The target is a YD repeat-containing protein from Chitinophaga.

Target sequence: MLKMAAGAAMLALIMTSCGKKDDNTPSVQQYLPLTVVDNEIGQVVDSFVFKNNIIQSVYTDNAGNGNWRYYYNFVYGTDGRCKKVEYVNTQNNKVEYTDSVAYNNDKITMTSWSIDNPSKSTYEYAMKNNLAVLMGSKDSIIREGRKYVNYTEYTLTGGNLTTMNIVSGTSNLDGSGKSSYTYTYNYFYDNKPNGFQYAFEKNPFLYFYMVTYDEFLEVPRGAGNFTKRTFTANSNGNTSSNTFEAINTYNAETGFLQTQKLTDGDGAAWDFKYNFRKAD

Starting minibinder: MRVSNQEWADSFMAVIDGEMSLDEFKEFFSKVDFNKNRFLLLVRTVLPGYPDKELVKQIEDIIKSL

In silico complex, binder last:
């Protein structure tokens, strides 16, 4: 059974509008992501590994002592699309979590499992023009005398994710006992290039994947760089809202995002640094 | 142990619905490897919409304690 939760399992597809590189003729020096640093704690929190300018792995979950405990490993099919993502323990090389990705025309199905939890979870995405526009289904399902609906709808404009609408609801068959929530995110972007989109241009699902696992939704997103997010929740008719704002700086050599300071409406703050390297 | 964003979401919903106690939530997350600061950002993304602000604060305090 697929459950939709309020915002925490947000899956966003960020697609550059066109942009597959014609790579048998290198003509422009490109840059690739190298690291993300959490400036609040002074630690590298992601490290990106490329092979032939194709993302192979991301080291994550730094334990604060300079030793990586885990990395994501990306396995590609013969069609050049990522068919599997493995979460690997660096100490023993065991795969502790696996996402298997199947592509069927306008659908992507991801099946997830771990060695510690044999139950498989399945996530389905409706695609349009290689962009996820819906996760789940707007149709109600009936289980044990109750109706359930769970879906996330994505609106992409000009290569940017501009709206994400997460909808969950349940009721008795006669409509009594209703409980529902809707989370609506609106995203705003600058006009500066997003340095992460080049790393994933041949595999837009991986870009989507990276923003949903141990990455924050505000970074990296879209063809531009995130500057503001409004969030509105409606839970059974009660509404609340919050706004995240970003102050961005840019690297003079690459033109890409260098630092991003995030604040929310309650004074919480985060500070990240993004480092890039020249492509091979 | 790695936990997907859907599994994080399911755990939050379980606490909010009363199907998981705060002690069970703490015990589960004590076994999970995660970046606390990024996880708190995710929590601040999701939970400000819930009207029970005491529960939201308790969840945040648990995450900070791990």
């Amino acid at each position: 059974m697929l459950k939709m939760a309020a915002g925490a399992a947000m899956l966003a597809l960020i697609m550059t509008s066109c942009g597959k590189k014609d790579d048998n003729t290198p003509s422009v020096q490109q840059y690739l992501p190298l690291t993300v640093v959490d400036n609040e704690i002074g630690q590298v929190v992601d490290s990106f590994v490329f092979k032939n300018n194709i993302i192979q792995s991301v080291y994550t979950d730094n334990a604060g002592n300079g030793n990586w405990r885990y990395y994501y490993n990306f396995v590609y099919g013969t069609d050049g699309r990522c068919k599997k993502v493995e979460y690997v323990n660096t100490q023993n090389n065991k795969v502790e979590y696996t996402d298997s990705v199947a592509y069927n025309n306008d659908k992507i199905t991801m099946t997830s499992w771990s060695i510690d939890n044999p139950s498989k979870s399945t996530y389905e995405y409706a695609m349009k023009n290689n962009l996820a526009v819906l996760m789940g289904s707007k149709d109600s399902i009936i289980r044990e005398g109750r109706k359930y609906v769970n879906y996330t709808e994505y609106t992409l404009t000009g290569g940017n994710l501009t709206t994400m609408n997460i909808v969950s609801g349940t009721s008795n068959l006669d409509g009594s006992g209703k409980s529902s929530y809707t989370y609506t995110y609106n995203y705003f972007y600058d006009n500066k290039p997003n340095g992460f989109q080049y790393a994933f241009e041949k595999n837009p699902f991986l870009y989507f994947y990276m923003v949903t696992y141990d990455e924050f939704l505000e970074v990296p997103r879209g063809a531009g760089n995130f500057t503001k997010r409004t969030f509105t929740a409606n839970s059974n008719g009660n509404t609340s809202s919050n706004t995240f704002e970003a102050i961005n700086t840019y690297n003079a050599e690459t033109g890409f995002l260098q630092t991003q300071k995030l604040t929310d409406g309650d004074g919480a703050a985060w500070d990240f640094k993004y480092n890039f390297r020249k492509a091979d | 142990m790695r936990v997907s964003n859907q599994e994080w979401a399911d755990s939050f919903m379980a606490v909010i619905d009363g199907e998981m106690s705060l002690d069970e939530f703490k015990e589960f997350f004590s076994k999970v490897d995660f970046n606390k600061n990024r996880f708190l950002l995710l929590v601040r993304t999701v939970l400000p919409g819930y009207p029970d602000k005491e529960l939201v604060k308790q969840i945040e305090d648990i995450i900070k304690s791990l």

All structures and outcomes here are computed predictions, not measurements, and real binding may differ.

Do D33M and F39L help or harm binding?

Prediction: They help, and this mutant becomes the working design. The binder's loop residue Asp33 forms a salt bridge with target Arg69 but sits near the like-charged Asp61. Met33 gives up both the attraction and the repulsion, resting against target Asn62 and Tyr70. Position 39, in the binder's third helix, makes no lasting target contact as Phe or Leu. The whole binder also shifts, so neither mutation can take the credit alone.

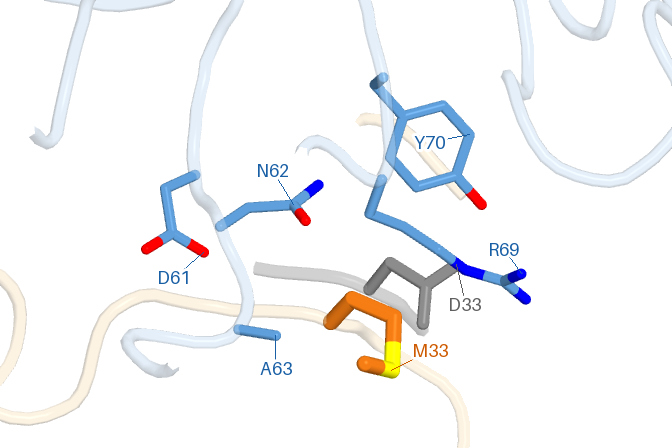
D33M, with the old side chain in gray, the new one in orange, and target Asp61, Asn62, Arg69 and Tyr70 in blue. The close-ups each come from a single predicted structure, whose polar contacts are dashed; the description keeps to bonds found in a majority of the models.

What is the expected effect of M1L with T45V?

Prediction: Diminished binding. In the working design, Met1 only grazes the target, while Thr45 in helix 3 hydrogen-bonds to target Arg229 and leans on Phe231. Valine is similar in size to threonine but lacks the hydroxyl for that bond. This is a plausible cost, though the mutant cannot be placed reliably on the target.

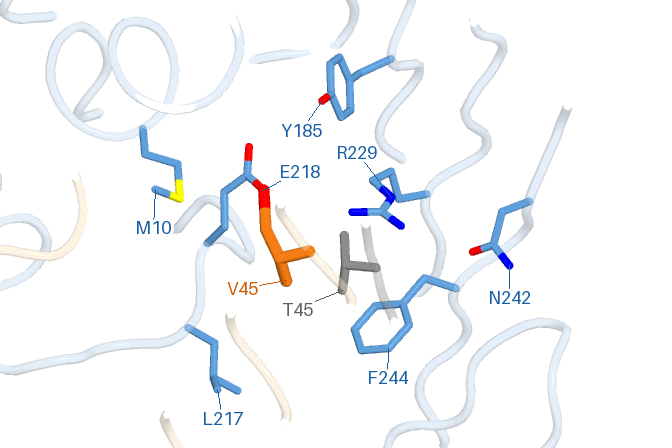
T45V, with target Tyr185, Glu218, Arg229 and Phe244.

Would D17F and R38D disrupt binding?

Prediction: Yes, severely. The binder's Arg38, in helix 3, forms salt bridges with target Asp46, Asp214 and Glu218, and an aspartate would bring negative charge into that acidic patch. In helix 1, Phe17 cannot reproduce Asp17's hydrogen bonds to target Ser235 and Asn236. Either loss could matter, and no dependable binding arrangement emerges.

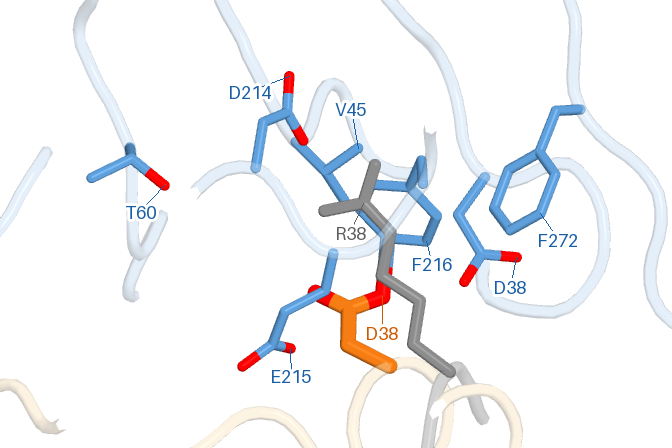
R38D, with target Val45, Asp214, Glu215 and Phe272.

Is the mutant with D10S and N35D better than the working design, worse, or the same?

Prediction: Worse. The binder's Asp10, in helix 1, hydrogen-bonds to target Tyr183, which a shorter serine may not reach. Its loop residue Asn35 lies near target Asp38 and Asp61, where added negative charge could be unwelcome. The mutant's placement is uncertain, so both explanations are inferences.

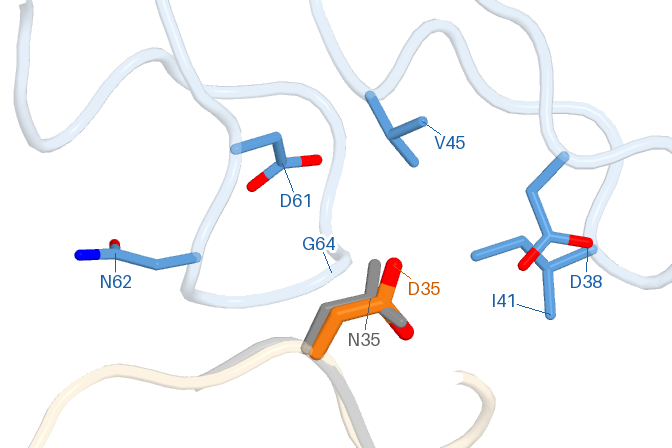
N35D laid onto the earlier design's pose, with target Asp38, Val45, Asp61 and Asn62.

How does M13F with L42T compare with the working design?

Prediction: It probably underperforms. The binder's Met13, in helix 1, nestles against target Tyr181, Tyr183 and Ser235, where a rigid ring may fit less easily than a flexible chain. Leu42 in helix 3 has little target contact, but threonine is less suited to a helix. The mutant has no trustworthy modelled position against which to check either idea.

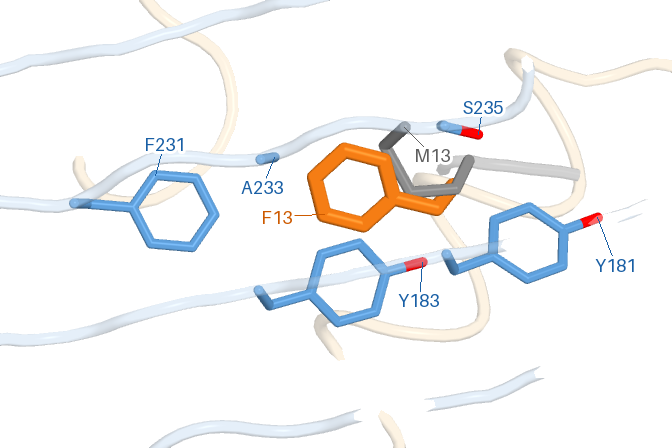
M13F, with target Tyr181, Tyr183, Phe231 and Ser235.

Do W8K and M33D help or harm the binder?

Prediction: They help, and both are carried forward. Trp8 in the binder's first helix has no consistent target contact, whereas Lys8 forms a salt bridge with target Glu215. The restored Asp33 keeps contact with target Asn62 and Tyr70 and hydrogen-bonds to Tyr87, despite the negative Glu96 nearby. Either new polar interaction could explain the gain.

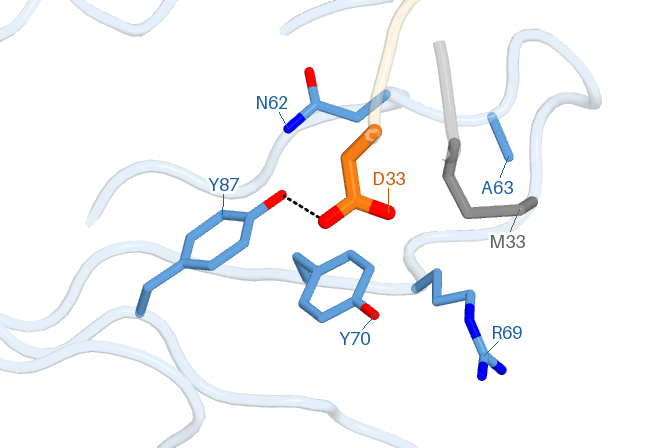
M33D, with target Asn62, Arg69, Tyr70 and Tyr87.

What should we expect from Q6I with V46M?

Prediction: Enhanced binding, making this the working design. In helix 1, the binder's Ile6 keeps glutamine's contact with target Ile166 but loses Tyr183. In helix 3, Met46 reaches target Tyr183 as well as Phe231, while valine's backbone hydrogen bond to Ser240 disappears. A better hydrophobic match at either site may be responsible.

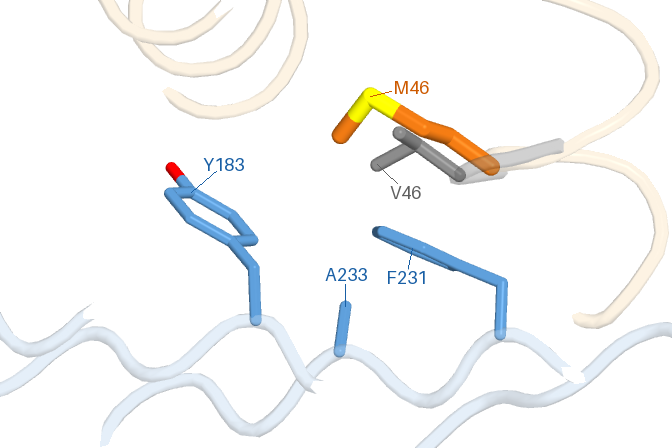
V46M, with target Tyr183, Phe231 and Ala233.

Would M13F and R44H disrupt binding?

Prediction: Yes, binding weakens. The binder's Arg44, in helix 3, forms salt bridges with target Asp264 and Asp266. The shorter, mostly neutral histidine hydrogen-bonds to Asp264 but retains neither bridge. Phe13 only brushes target Tyr183, and as the binder shifts, its Ala9 and Asp10 lose that tyrosine. M13F has now appeared in two poorer mutants, though never alone.

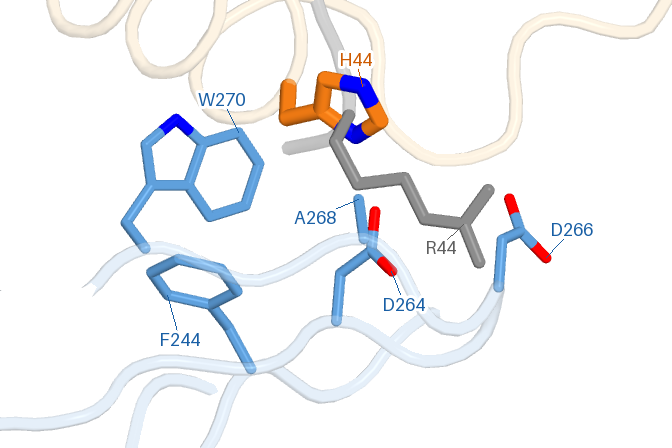
R44H, with target Phe244, Asp264, Asp266 and Trp270.

Is binding better, worse or the same with R2W and P48Y?

Prediction: Far worse. Arg2, in the binder's opening loop, lies against target Tyr87, Tyr97 and Tyr213, with a salt bridge to Asp99 and a hydrogen bond to Tyr209. Tryptophan still finds tyrosines but loses those polar links. The binder shifts, and its Asn5 lets go of the target backbone at Val211 and Thr212. Loop residue Tyr48 gains a hydrogen bond to target Asp266, apparently too little to compensate.

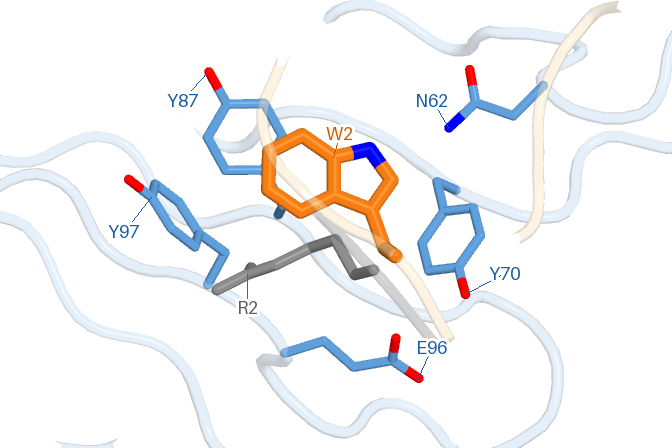
R2W, with the old binder laid onto the new pose beside target Tyr70, Tyr87 and Tyr97.

How does M46V with P48G measure up to the working design?

Prediction: It probably outperforms it, and both mutations stay. The binder's Val46 gives up target Tyr183 but regains its backbone hydrogen bond to Ser240. Gly48 makes only light contact where proline rests against target Asn242. Elsewhere, binder Ile6, Met13 and Asp17 pick up target Tyr183, Ala233 and Asn238, respectively. A more flexible loop may let the binder settle in, though the two mutations are not tested separately.

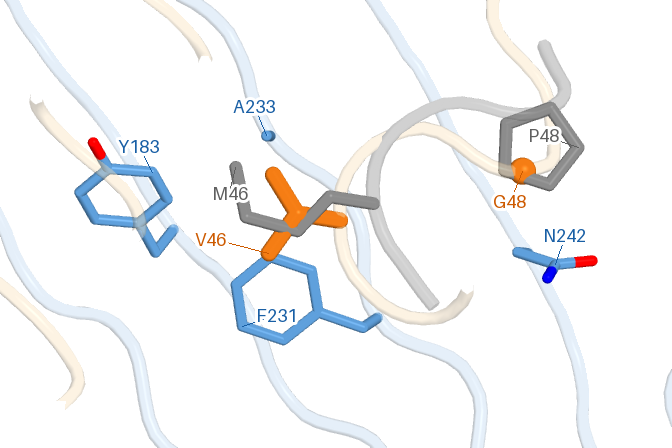
M46V and P48G, with target Tyr183, Phe231, Ala233 and Asn242.

Do N5Q and D33N help or harm binding?

Prediction: Neither, really, so the working design stands. In helix 1, the binder's Gln5 keeps the backbone bond to target Thr212 and touches Glu215, but loses asparagine's hydrogen bonds to the Val211 and Asp214 backbones. Binder Asn33 avoids the repulsion from target Glu96 and still bonds to Tyr87, though no longer to Tyr70. Gains and losses may cancel.

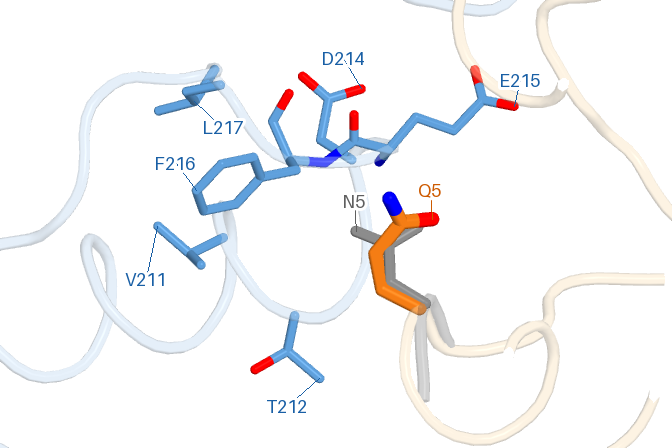
N5Q, with target Val211, Thr212, Asp214 and Glu215.

What is the expected effect of R2K with L47F?

Prediction: Weaker binding. The binder's Lys2 stays among the target's tyrosines but loses the Asp99 salt bridge and the hydrogen bonds to Tyr97 and Tyr209. Positive charge alone seems a poor substitute for arginine's longer reach and branched tip. Position 47 in helix 3 only skims target Ser240 either way, yet nearby binder Gly49 loses its bond to that serine, so L47F may contribute.

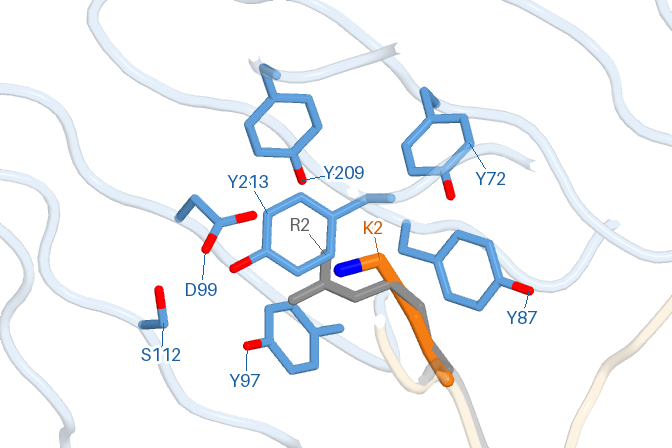
R2K, with target Tyr87, Tyr97, Asp99, Tyr209 and Tyr213.

Would L42V and T45E disrupt binding?

Prediction: Yes, binding suffers. The binder's Glu45 replaces threonine's hydrogen bond to target Arg229 with a salt bridge and adds packing against Phe244, which looks attractive. Meanwhile, Val42 loses leucine's faint contact with target Leu217, and binder Phe34 loses its backbone bond to target Asn62. The contacts do not clearly explain the decline.

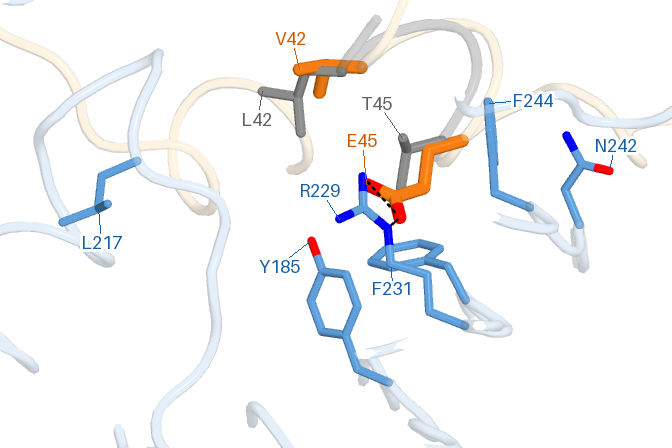
T45E and L42V, with target Leu217, Arg229, Phe231 and Phe244.

Is the mutant with N35A and R38Y better, worse or the same?

Prediction: About the same, and it is not kept. The binder's Ala35 loses the hydrogen bonds to target Asp61, while Tyr38 gives up the Asp46 salt bridge and lies against target Glu215 and Phe216. Aromatic packing may offset these losses, suggesting that position 38 can manage without a positive charge.

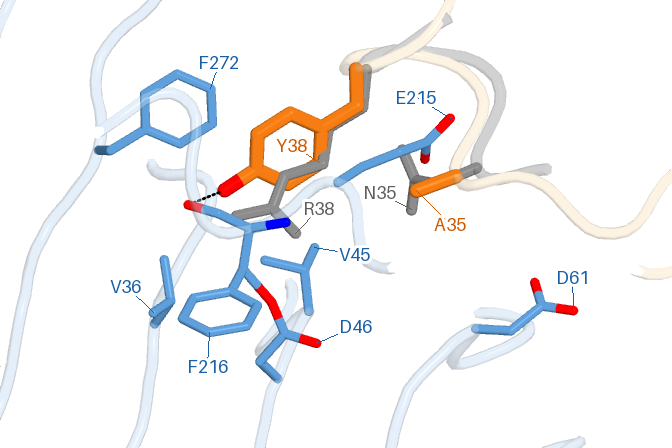
R38Y and N35A, with target Asp46, Asp61, Glu215 and Phe216.

The best design overall is the mutant that introduced M46V and P48G. It differs from the start by Q6I, W8K, F39L and P48G, has a confidently modelled interface, and is predicted to bind far better.

Final sequence: MRVSNIEKADSFMAVIDGEMSLDEFKEFFSKVDFNKNRLLLLVRTVLGGYPDKELVKQIEDIIKSL

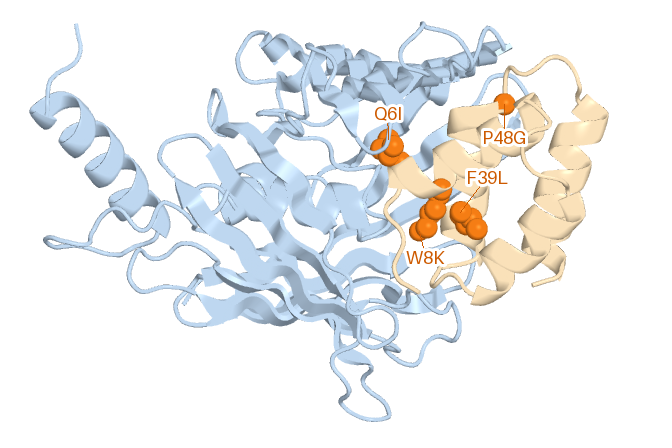
The final complex, with the target in pale blue, the binder in pale orange and side chains that differ from the start as orange spheres.

So what does this target want? The predictions favor positive binder side chains facing its acidic residues: Arg2 reaching past tyrosines to target Asp99, Lys8 beside Glu215, and Arg44 against Asp264 and Asp266. Binder Arg38 pairs with target Asp46, although tyrosine is tolerated there alongside N35A.

They also favor hydrophobic side chains on the target's aromatic surfaces, with binder Ile6 and Met13 on Tyr183, Val46 on Phe231, and the unvaried Leu41 on Phe244, Trp270 and Phe272. Compact polar residues at binder positions 5, 10, 17, 33, 35, 37 and 45 supply hydrogen bonds, and glycine appears to suit the loop at 48.

Since every mutation comes paired with another, the warnings are tentative. The predictions argue against replacing the binder's Arg2 or Arg44, putting negative charge at 35 or 38, placing phenylalanine at 13, shortening Leu42, or exchanging Thr45 for valine or glutamate.